Scientist: The target is the photolyase/cryptochrome alpha/beta domain of Xenopus laevis Cryptochrome DASH: RVIICLLRNDLRLHDNEVLHWAHRNADQIVPLYCFDPRHYVGTHYFNFPKTGPHRLKFLLESVRDLRITLKKKGSNLLLRRGKPEEVIEDLVKQLGNVSAVTLHEEATKEETDVESAVKQACTRLGIKYQTFWGSTL

The starting antibody Fv, numbered sequentially along each chain, is: VH: QVQLVQSGAEVKKPGASVKVSCKASGYNFKLNNMHWVRQAPGQGLEWMGRIDLLDDIIKYAPRLQDRVTMTRDTSTSTVYMELSSLRSEDTAVYYCARQSAFGLNDFYWGQGTTVTVSS VL: DVVMTQSPLSLPVTLGQPASISCKSSQSLVDELDGSKLNWFQQRPGQSPRRLIYEVSNRSSGVPDRFSGSGSGTDFTLKISRVEAEDVGVYYCMQDHQDPDTFGQGTRLEIK

The predicted pose of the binder on its target:
Amino acid sequence: RVIICLLRNDLRLHDNEVLHWAHRNADQIVPLYCFDPRHYVGTHYFNFPKTGPHRLKFLLESVRDLRITLKKKGSNLLLRRGKPEEVIEDLVKQLGNVSAVTLHEEATKEETDVESAVKQACTRLGIKYQTFWGSTL
Amino acid sequence: QVQLVQSGAEVKKPGASVKVSCKASGYNFKLNNMHWVRQAPGQGLEWMGRIDLLDDIIKYAPRLQDRVTMTRDTSTSTVYMELSSLRSEDTAVYYCARQSAFGLNDFYWGQGTTVTVSS
Amino acid sequence: DVVMTQSPLSLPVTLGQPASISCKSSQSLVDELDGSKLNWFQQRPGQSPRRLIYEVSNRSSGVPDRFSGSGSGTDFTLKISRVEAEDVGVYYCMQDHQDPDTFGQGTRLEIK
């Protein structure tokens, strides 16, 4: 059984409820990070992103550091470009034995729109949608 | 438990082909990179190619790309390596190896298949 | 192709003493979105290889902590802090940073 762990702003690998739950409930986990094209509206392909090169470099370094940390723990990080809900649907169809998608809930409208789209995809695919509130406000 | 079980030893004549199978059990078959590596008697390891089962991408070592074909059967969790136009220098132990792309991030080798090419 | 060069090719060691194996790549293994993809494998006599170290310094599951890896860029090292009889075999570095994957020549470790 496979669980996909959608990572977005998750920087806390020590206390990450998403990863802990996935490890307890699956034979394999797929930590996934999506580079969402909506950050590049109007400036796609080889045009420079709206946030200039230094901010893109920082993002890439952060994702790289996360992947290295996951690999040190015997895991990995799958990187994809695309809308999370579309990437997840394609991945679920390819793998054939995904039991759940799990993620932390986020407060912004952009992130709650992503959560709604992923939930709808999980419903169409007949797989569990499992969330955790990761903020310690 | 992860296991890789390869087909049995083969004796072939020059010019023939050989097809070695490797059955994987345990975790999700598609979450693996499956490698083929060979080792001639008394020699080091030579990478032959890889199947990325998730993205269905196959890469061959350039030295062998004209003679090697790698395939898979998801329904039986089996990968195959076929080497054509065999020569005496193709005599080797042929290993499949599983590199888990996710989960435990481990790397397991099959037991090896001895292929002997002789007149 | 990335050429991986190991030294020494033959390494006699006294039981209980440390051992060190060098691996140099013809190109940098530094990656934009990943750690350096340098692996170490051990092949005991008559057996299939097993992976000891991945991404320079991470021990695979079940590998004793007397094995350690280090290095960066093009220079990498496998160390065994105290050699035991079961460590006899051939050790290979391998890069999977750039296709085709390539192995070093192997280092034969033997007990004096």

Colleague: All structures and binding effects here are computed predictions, not measurements.

Scientist: With heavy-chain S100T and light-chain D31L, is binding tightened or loosened?

Colleague: Greatly loosened, by prediction. Light-chain D31 in CDR-L1 has a backbone hydrogen bond with target R64, which leucine loses, and neighboring light-chain L33 loses its bond to target R67. Heavy-chain position 100 only grazes target Q28 either way. That suggests trouble in CDR-L1, though neither substitution is isolated.

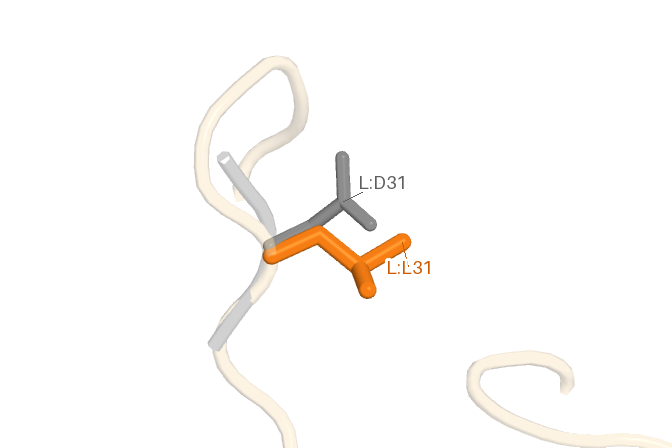
Light-chain D31L, old side chain gray and new orange, with no target residue (blue in close-ups) near enough to draw. In every panel, a dashed line is a polar contact in that particular model; the text goes by what most predictions agree on, which may be fewer bonds.

Scientist: Does light-chain G35F sacrifice binding strength?

Colleague: Yes, much predicted strength is lost. This CDR-L1 glycine just brushes target R64 and I68. With phenylalanine, the complex cannot be placed reliably, so contacts offer no explanation.

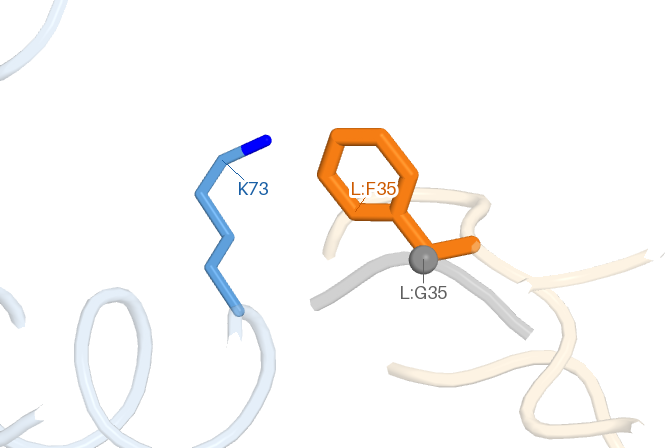
Light-chain G35F with target K73, the old binder laid onto the new pose.

Scientist: Does heavy-chain G103R make this a better binder?

Colleague: Yes, it is predicted to. The CDR-H3 glycine hardly meets the target, whereas arginine hydrogen-bonds to the backbone of target D27, and adjacent heavy-chain L104 settles against target K71 and N76. The longer reach probably helps. This becomes the best design so far.

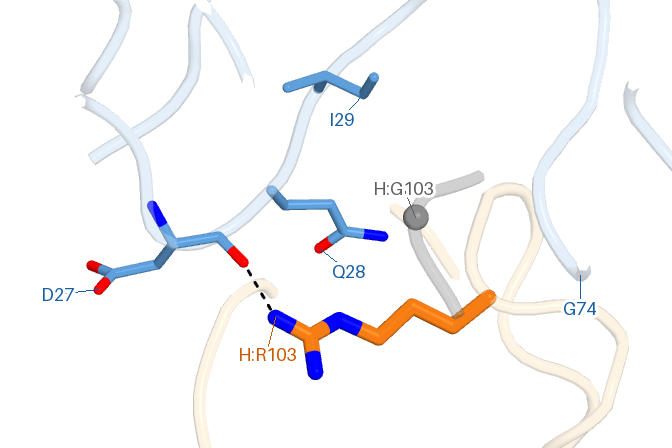
Heavy-chain G103R with target D27, Q28, I29 and G74.

Scientist: After adding heavy-chain A101T and light-chain L33D, does it attach better?

Colleague: No, about as before in the model, so neither is kept. Their backbone hydrogen bonds, to target N76 and R67 respectively, survive. Aspartate gives up leucine's nonpolar contact with target L60 and L79, a loss this pair apparently tolerates.

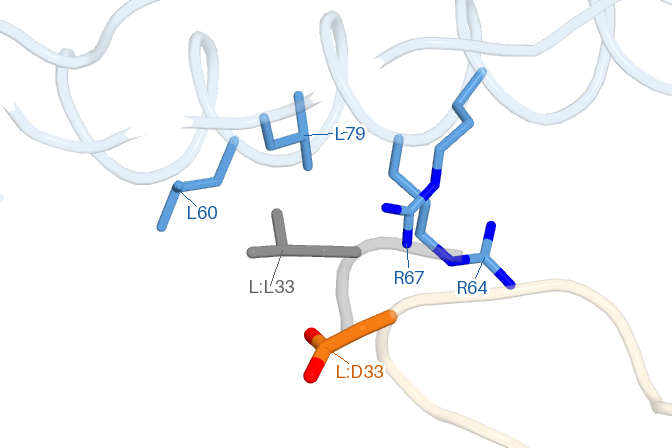
Light-chain L33D with target L60, R64, R67 and L79.

Scientist: With heavy-chain R103 in place, should light-chain G35F go into affinity maturation?

Colleague: No, it seems to undermine predicted binding. Phenylalanine now lies against target I68, K71 and K72, where glycine offers little, but heavy-chain contacts with target P31 and L91 disappear. Its bulk may shift the antibody, or the loop may need glycine's flexibility.

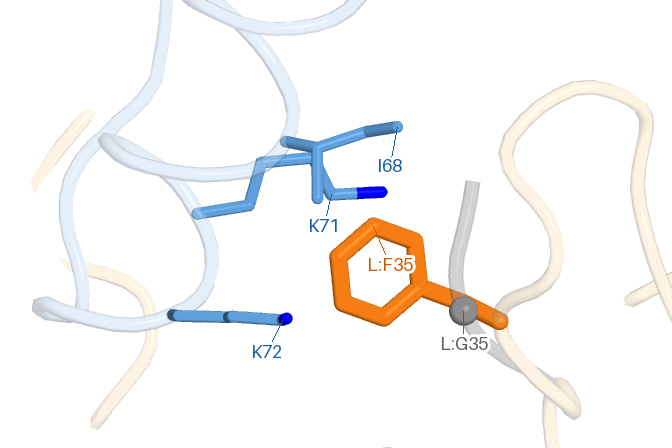
Light-chain G35F with target I68, K71 and K72, the old binder laid onto the new pose.

Scientist: Does light-chain D34G tighten or loosen binding?

Colleague: It loosens it, by the look of the model. This CDR-L1 aspartate forms salt bridges with target R67 and K71 and a backbone hydrogen bond with target R64. Glycine loses them all, so negative charge likely suits this basic helix.

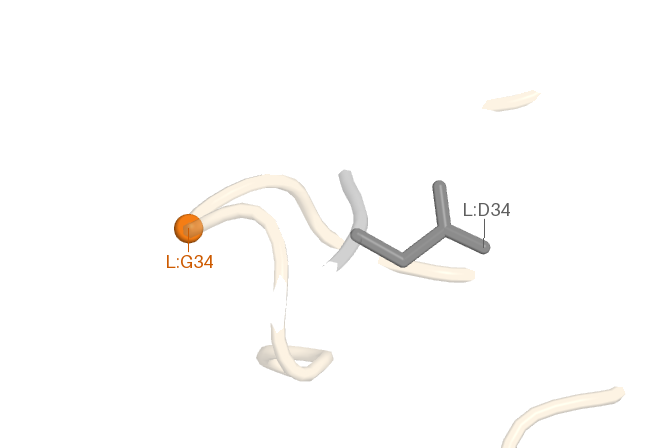
Light-chain D34G, the old binder laid onto the new pose, with no target residue near enough to draw.

Scientist: Do heavy-chain L31W and light-chain N58D sacrifice strength?

Colleague: Yes, the computed loss is large. In CDR-H1, tryptophan keeps leucine's contacts with target Q28, V30 and L95 and adds V2, while the CDR-L2 aspartate gains a salt bridge to target K72. However, nearby hydrogen bonds to target Q94 and N97 break. Tryptophan may crowd its loop, but the pairing leaves that uncertain.

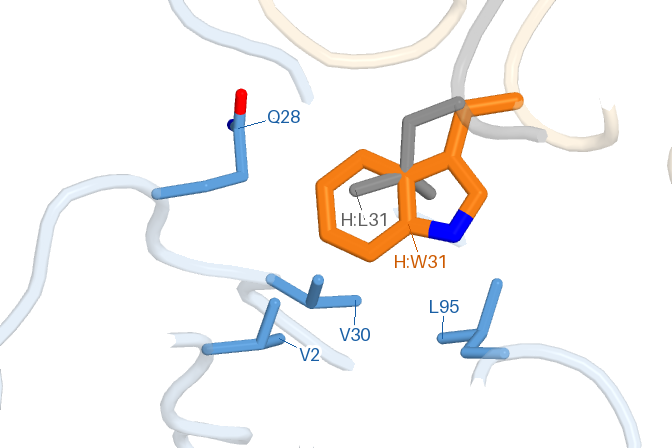
Heavy-chain L31W with target V2, Q28, V30 and L95.

Scientist: Does light-chain Y54P make a better binder?

Colleague: No, a far worse one is predicted. This framework tyrosine hydrogen-bonds to the backbone of target K71. Proline makes no lasting contact, and heavy-chain L104 loses its packing against target K71 and N76, suggesting that tyrosine also supports CDR-H3.

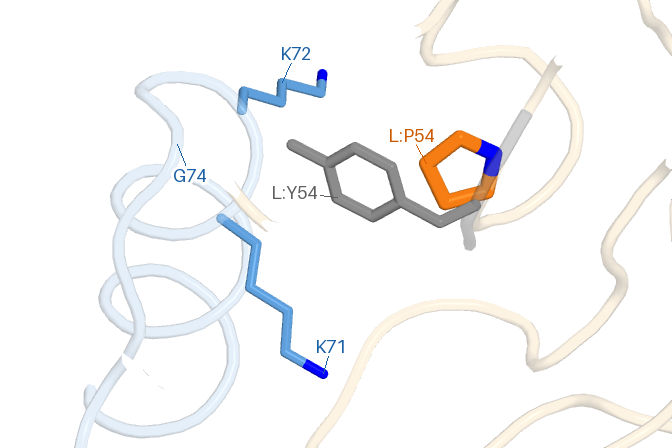
Light-chain Y54P with target K71, K72 and G74.

Scientist: Does the antibody attach better after heavy-chain L104P?

Colleague: No, it is expected to attach less well. The CDR-H3 leucine shares a backbone-to-backbone hydrogen bond with target G74. Proline still touches target K71 and S75 but loses that bond, plausibly because it has no amide hydrogen to donate.

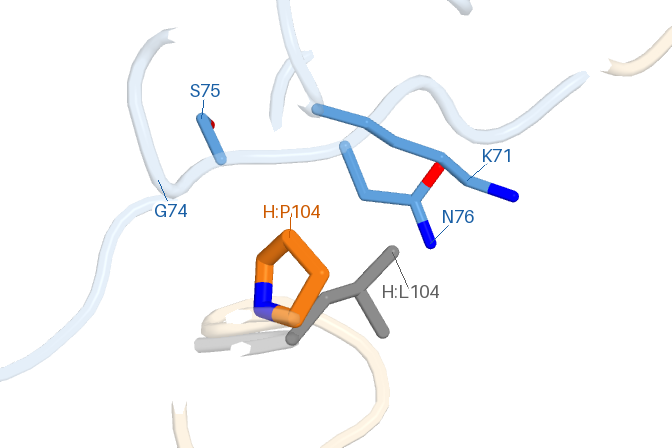
Heavy-chain L104P with target K71, G74, S75 and N76.

Scientist: Should heavy-chain L54H go into affinity maturation?

Colleague: No, modelled binding weakens. This CDR-H2 leucine rests against target L91 and L95. The more polar histidine only skims target Q94, and the salt bridge from heavy-chain D55 to target R80 is lost too. Both losses probably contribute.

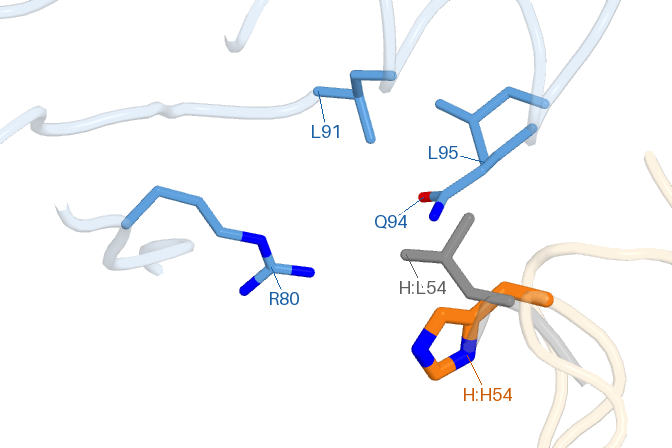
Heavy-chain L54H with target R80, L91, Q94 and L95.

Scientist: With heavy-chain L104I and light-chain N58D, is binding tightened or loosened?

Colleague: Seemingly neither, in the prediction, so both are left out. Isoleucine preserves leucine's backbone bond to target G74 and contact with target K71. Aspartate again turns asparagine's contact with target K72 into a salt bridge, without evident benefit.

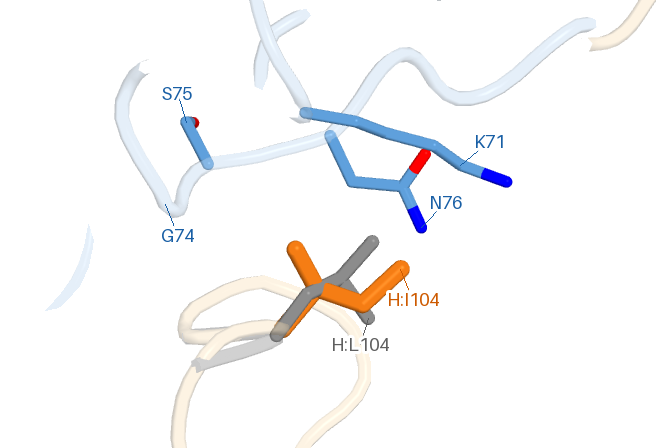
Heavy-chain L104I with target K71, G74, S75 and N76.

Scientist: Does heavy-chain L54Y sacrifice binding strength?

Colleague: Yes, predicted strength falls. Leucine's packing against target L91 and L95 gives way to glancing contacts, and heavy-chain D55 again loses its salt bridge to target R80. The ring seems to seat poorly in this background.

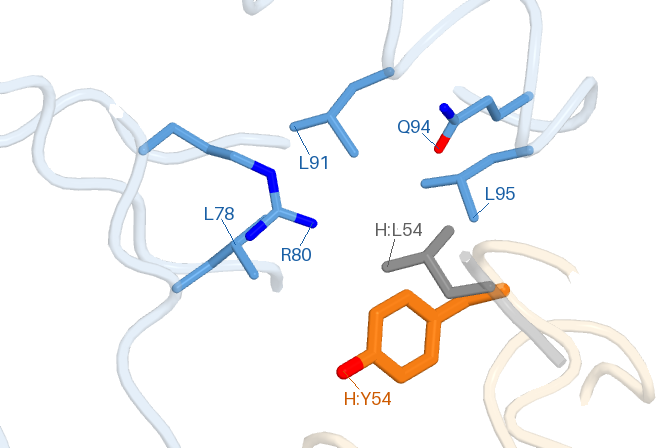
Heavy-chain L54Y with target L78, R80, L91, Q94 and L95.

Scientist: Do heavy-chain D55E and N105R make a better binder?

Colleague: Yes, slightly, by prediction. Glutamate retains the salt bridge to target R80. In CDR-H3, asparagine simply touches target G74, while arginine also hydrogen-bonds to the backbones of target K72 and K73. Neither can be credited alone, and both enter the best design so far.

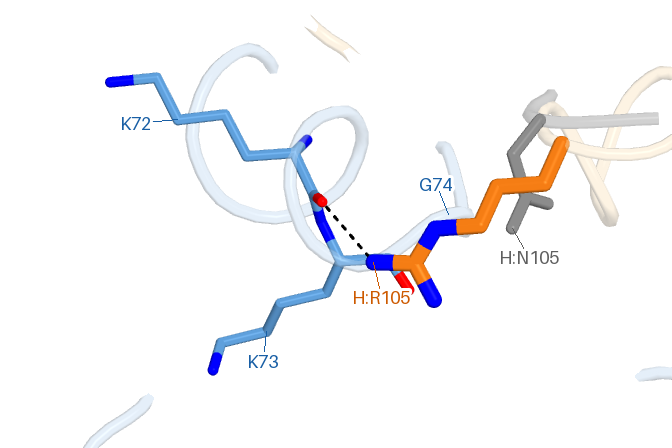
Heavy-chain N105R with target K72, K73 and G74.

Scientist: Does that design attach better after heavy-chain R105W?

Colleague: No, modelled attachment is about the same, so arginine stays. Tryptophan drops the bond to target K73 but still covers target K73 and G74 and bonds to the backbone of target K72. A large hydrogen-bond donor may suffice, charged or not.

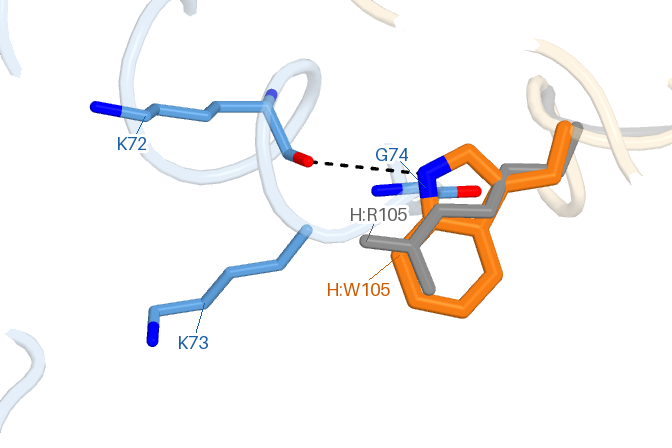
Heavy-chain R105W with target K72, K73 and G74.

Scientist: Should heavy-chain K30T and L54Y go into affinity maturation together?

Colleague: They are optional, as predicted binding seems unaffected, and are not kept. In CDR-H1, threonine bonds to the target backbone at L95 instead of Q94. Tyrosine replaces leucine's backbone bond to target Q94 with packing against target L78, R80, L91 and L95, and a hydrogen bond to that arginine. Its fit apparently depends on the surrounding sequence.

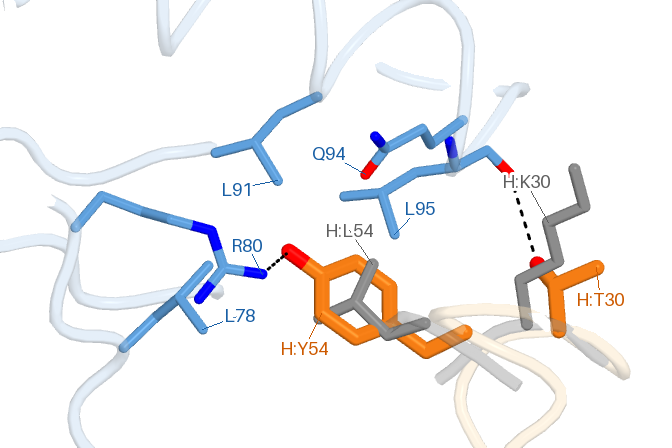
Heavy-chain L54Y and K30T with target L78, R80, L91, Q94 and L95.

Scientist: With heavy-chain A101L, is binding tightened or loosened?

Colleague: Slightly tightened, the model suggests. Either CDR-H3 residue makes the same backbone hydrogen bond with target N76, so contacts don't explain the gain. Leucine joins the best design so far.

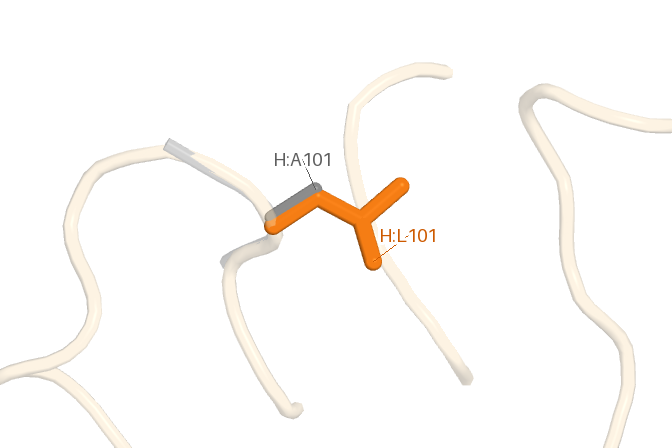
Heavy-chain A101L, with no target residue near enough to draw.

Scientist: Does heavy-chain L104I alone sacrifice strength?

Colleague: No, computed strength is preserved. Isoleucine loses contact with target S75 but retains target K71 and the backbone bond to target G74, which probably matters more than side-chain branching. Leucine stays.

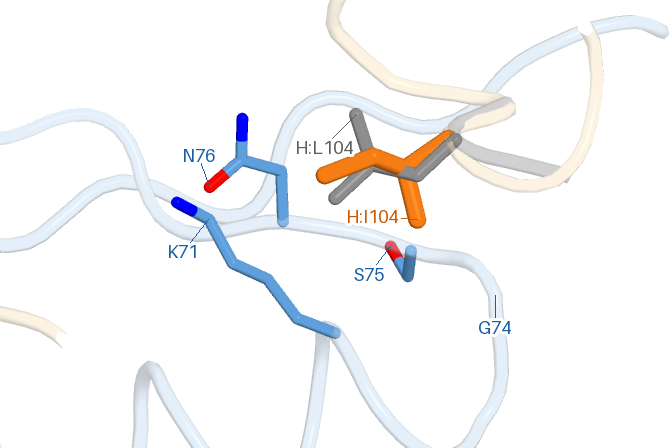
Heavy-chain L104I with target K71, G74, S75 and N76.

Scientist: With heavy-chain L101 present, does heavy-chain R105W make a better binder?

Colleague: No, this variant is predicted to be much the same. Both side chains lie along target K73 and G74 and bond to the backbone of target K72. Arginine is retained.

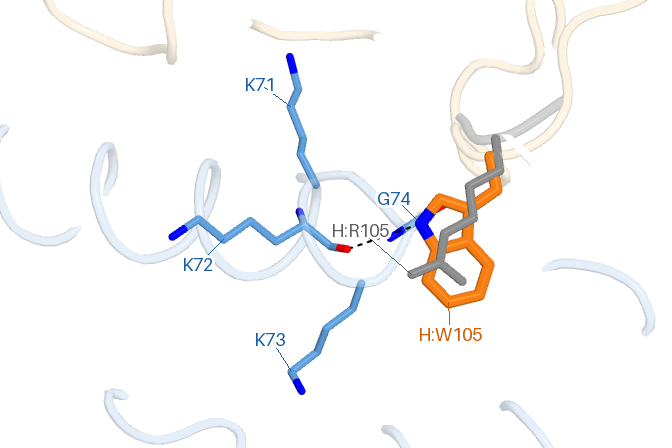
Heavy-chain R105W with target K71, K72, K73 and G74.

Scientist: Does the antibody attach better after heavy-chain K30T alone?

Colleague: No, about as before in the model. Lysine's hydrogen bond to the backbone of target Q94 is exchanged for contact with target L95, apparently an even trade, so lysine remains.

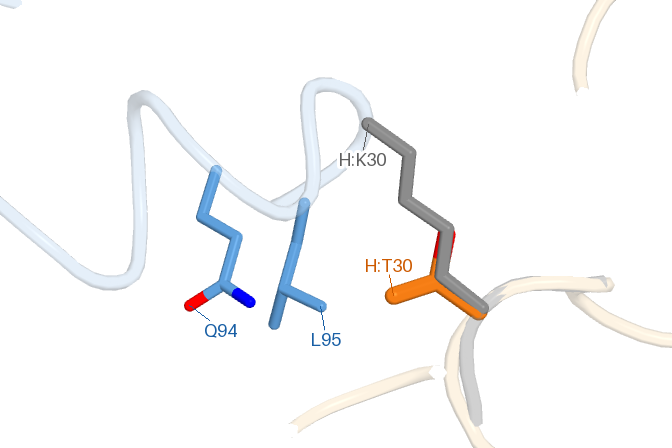
Heavy-chain K30T with target Q94 and L95.

Scientist: Which variant is best overall?

Colleague: The one with heavy-chain D55E, A101L, G103R and N105R. It has a confidently modelled interface and is predicted to bind far better than the start: VH: QVQLVQSGAEVKKPGASVKVSCKASGYNFKLNNMHWVRQAPGQGLEWMGRIDLLEDIIKYAPRLQDRVTMTRDTSTSTVYMELSSLRSEDTAVYYCARQSLFRLRDFYWGQGTTVTVSS VL: DVVMTQSPLSLPVTLGQPASISCKSSQSLVDELDGSKLNWFQQRPGQSPRRLIYEVSNRSSGVPDRFSGSGSGTDFTLKISRVEAEDVGVYYCMQDHQDPDTFGQGTRLEIK

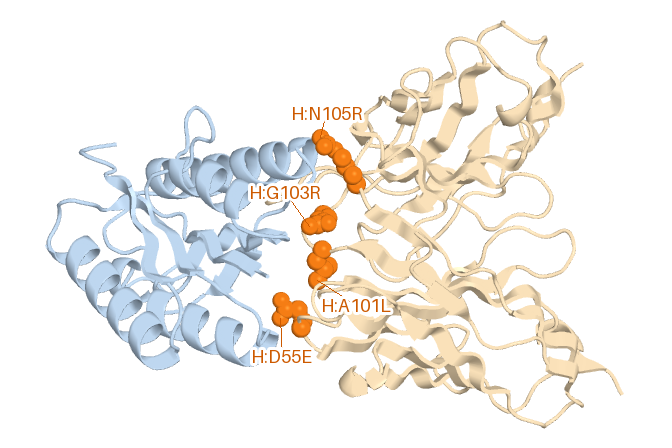
The final complex, target pale blue and binder pale orange, with side chains that differ from the start as orange spheres.

Scientist: What does this target want from a binder?

Colleague: The predictions favor acidic side chains facing its basic helix: light-chain D34 against target R67 and K71, and light-chain E55 against that same lysine, whose backbone bonds to light-chain Y54. They favor nonpolar heavy-chain L31 and F102 over the patch around target V30, L78 and L95, and an acid at heavy-chain 55 for target R80.

CDR-H3 does best when it engages the target's backbone. Arginine at heavy-chain 103, reaching target D27, gives the clearest predicted gain. Heavy-chain 104 takes leucine or isoleucine, 105 takes arginine or tryptophan, and 101 slightly prefers leucine to alanine.

The predictions argue against proline at heavy-chain 104 or light-chain 54, phenylalanine at light-chain 35, and glycine at light-chain 34. At heavy-chain 54, leucine is safer than histidine or tyrosine. Heavy-chain L31W and light-chain D31L are suspect, though each appears only in a pair. Extra contacts alone do not ensure better predicted binding, especially when existing ones are displaced.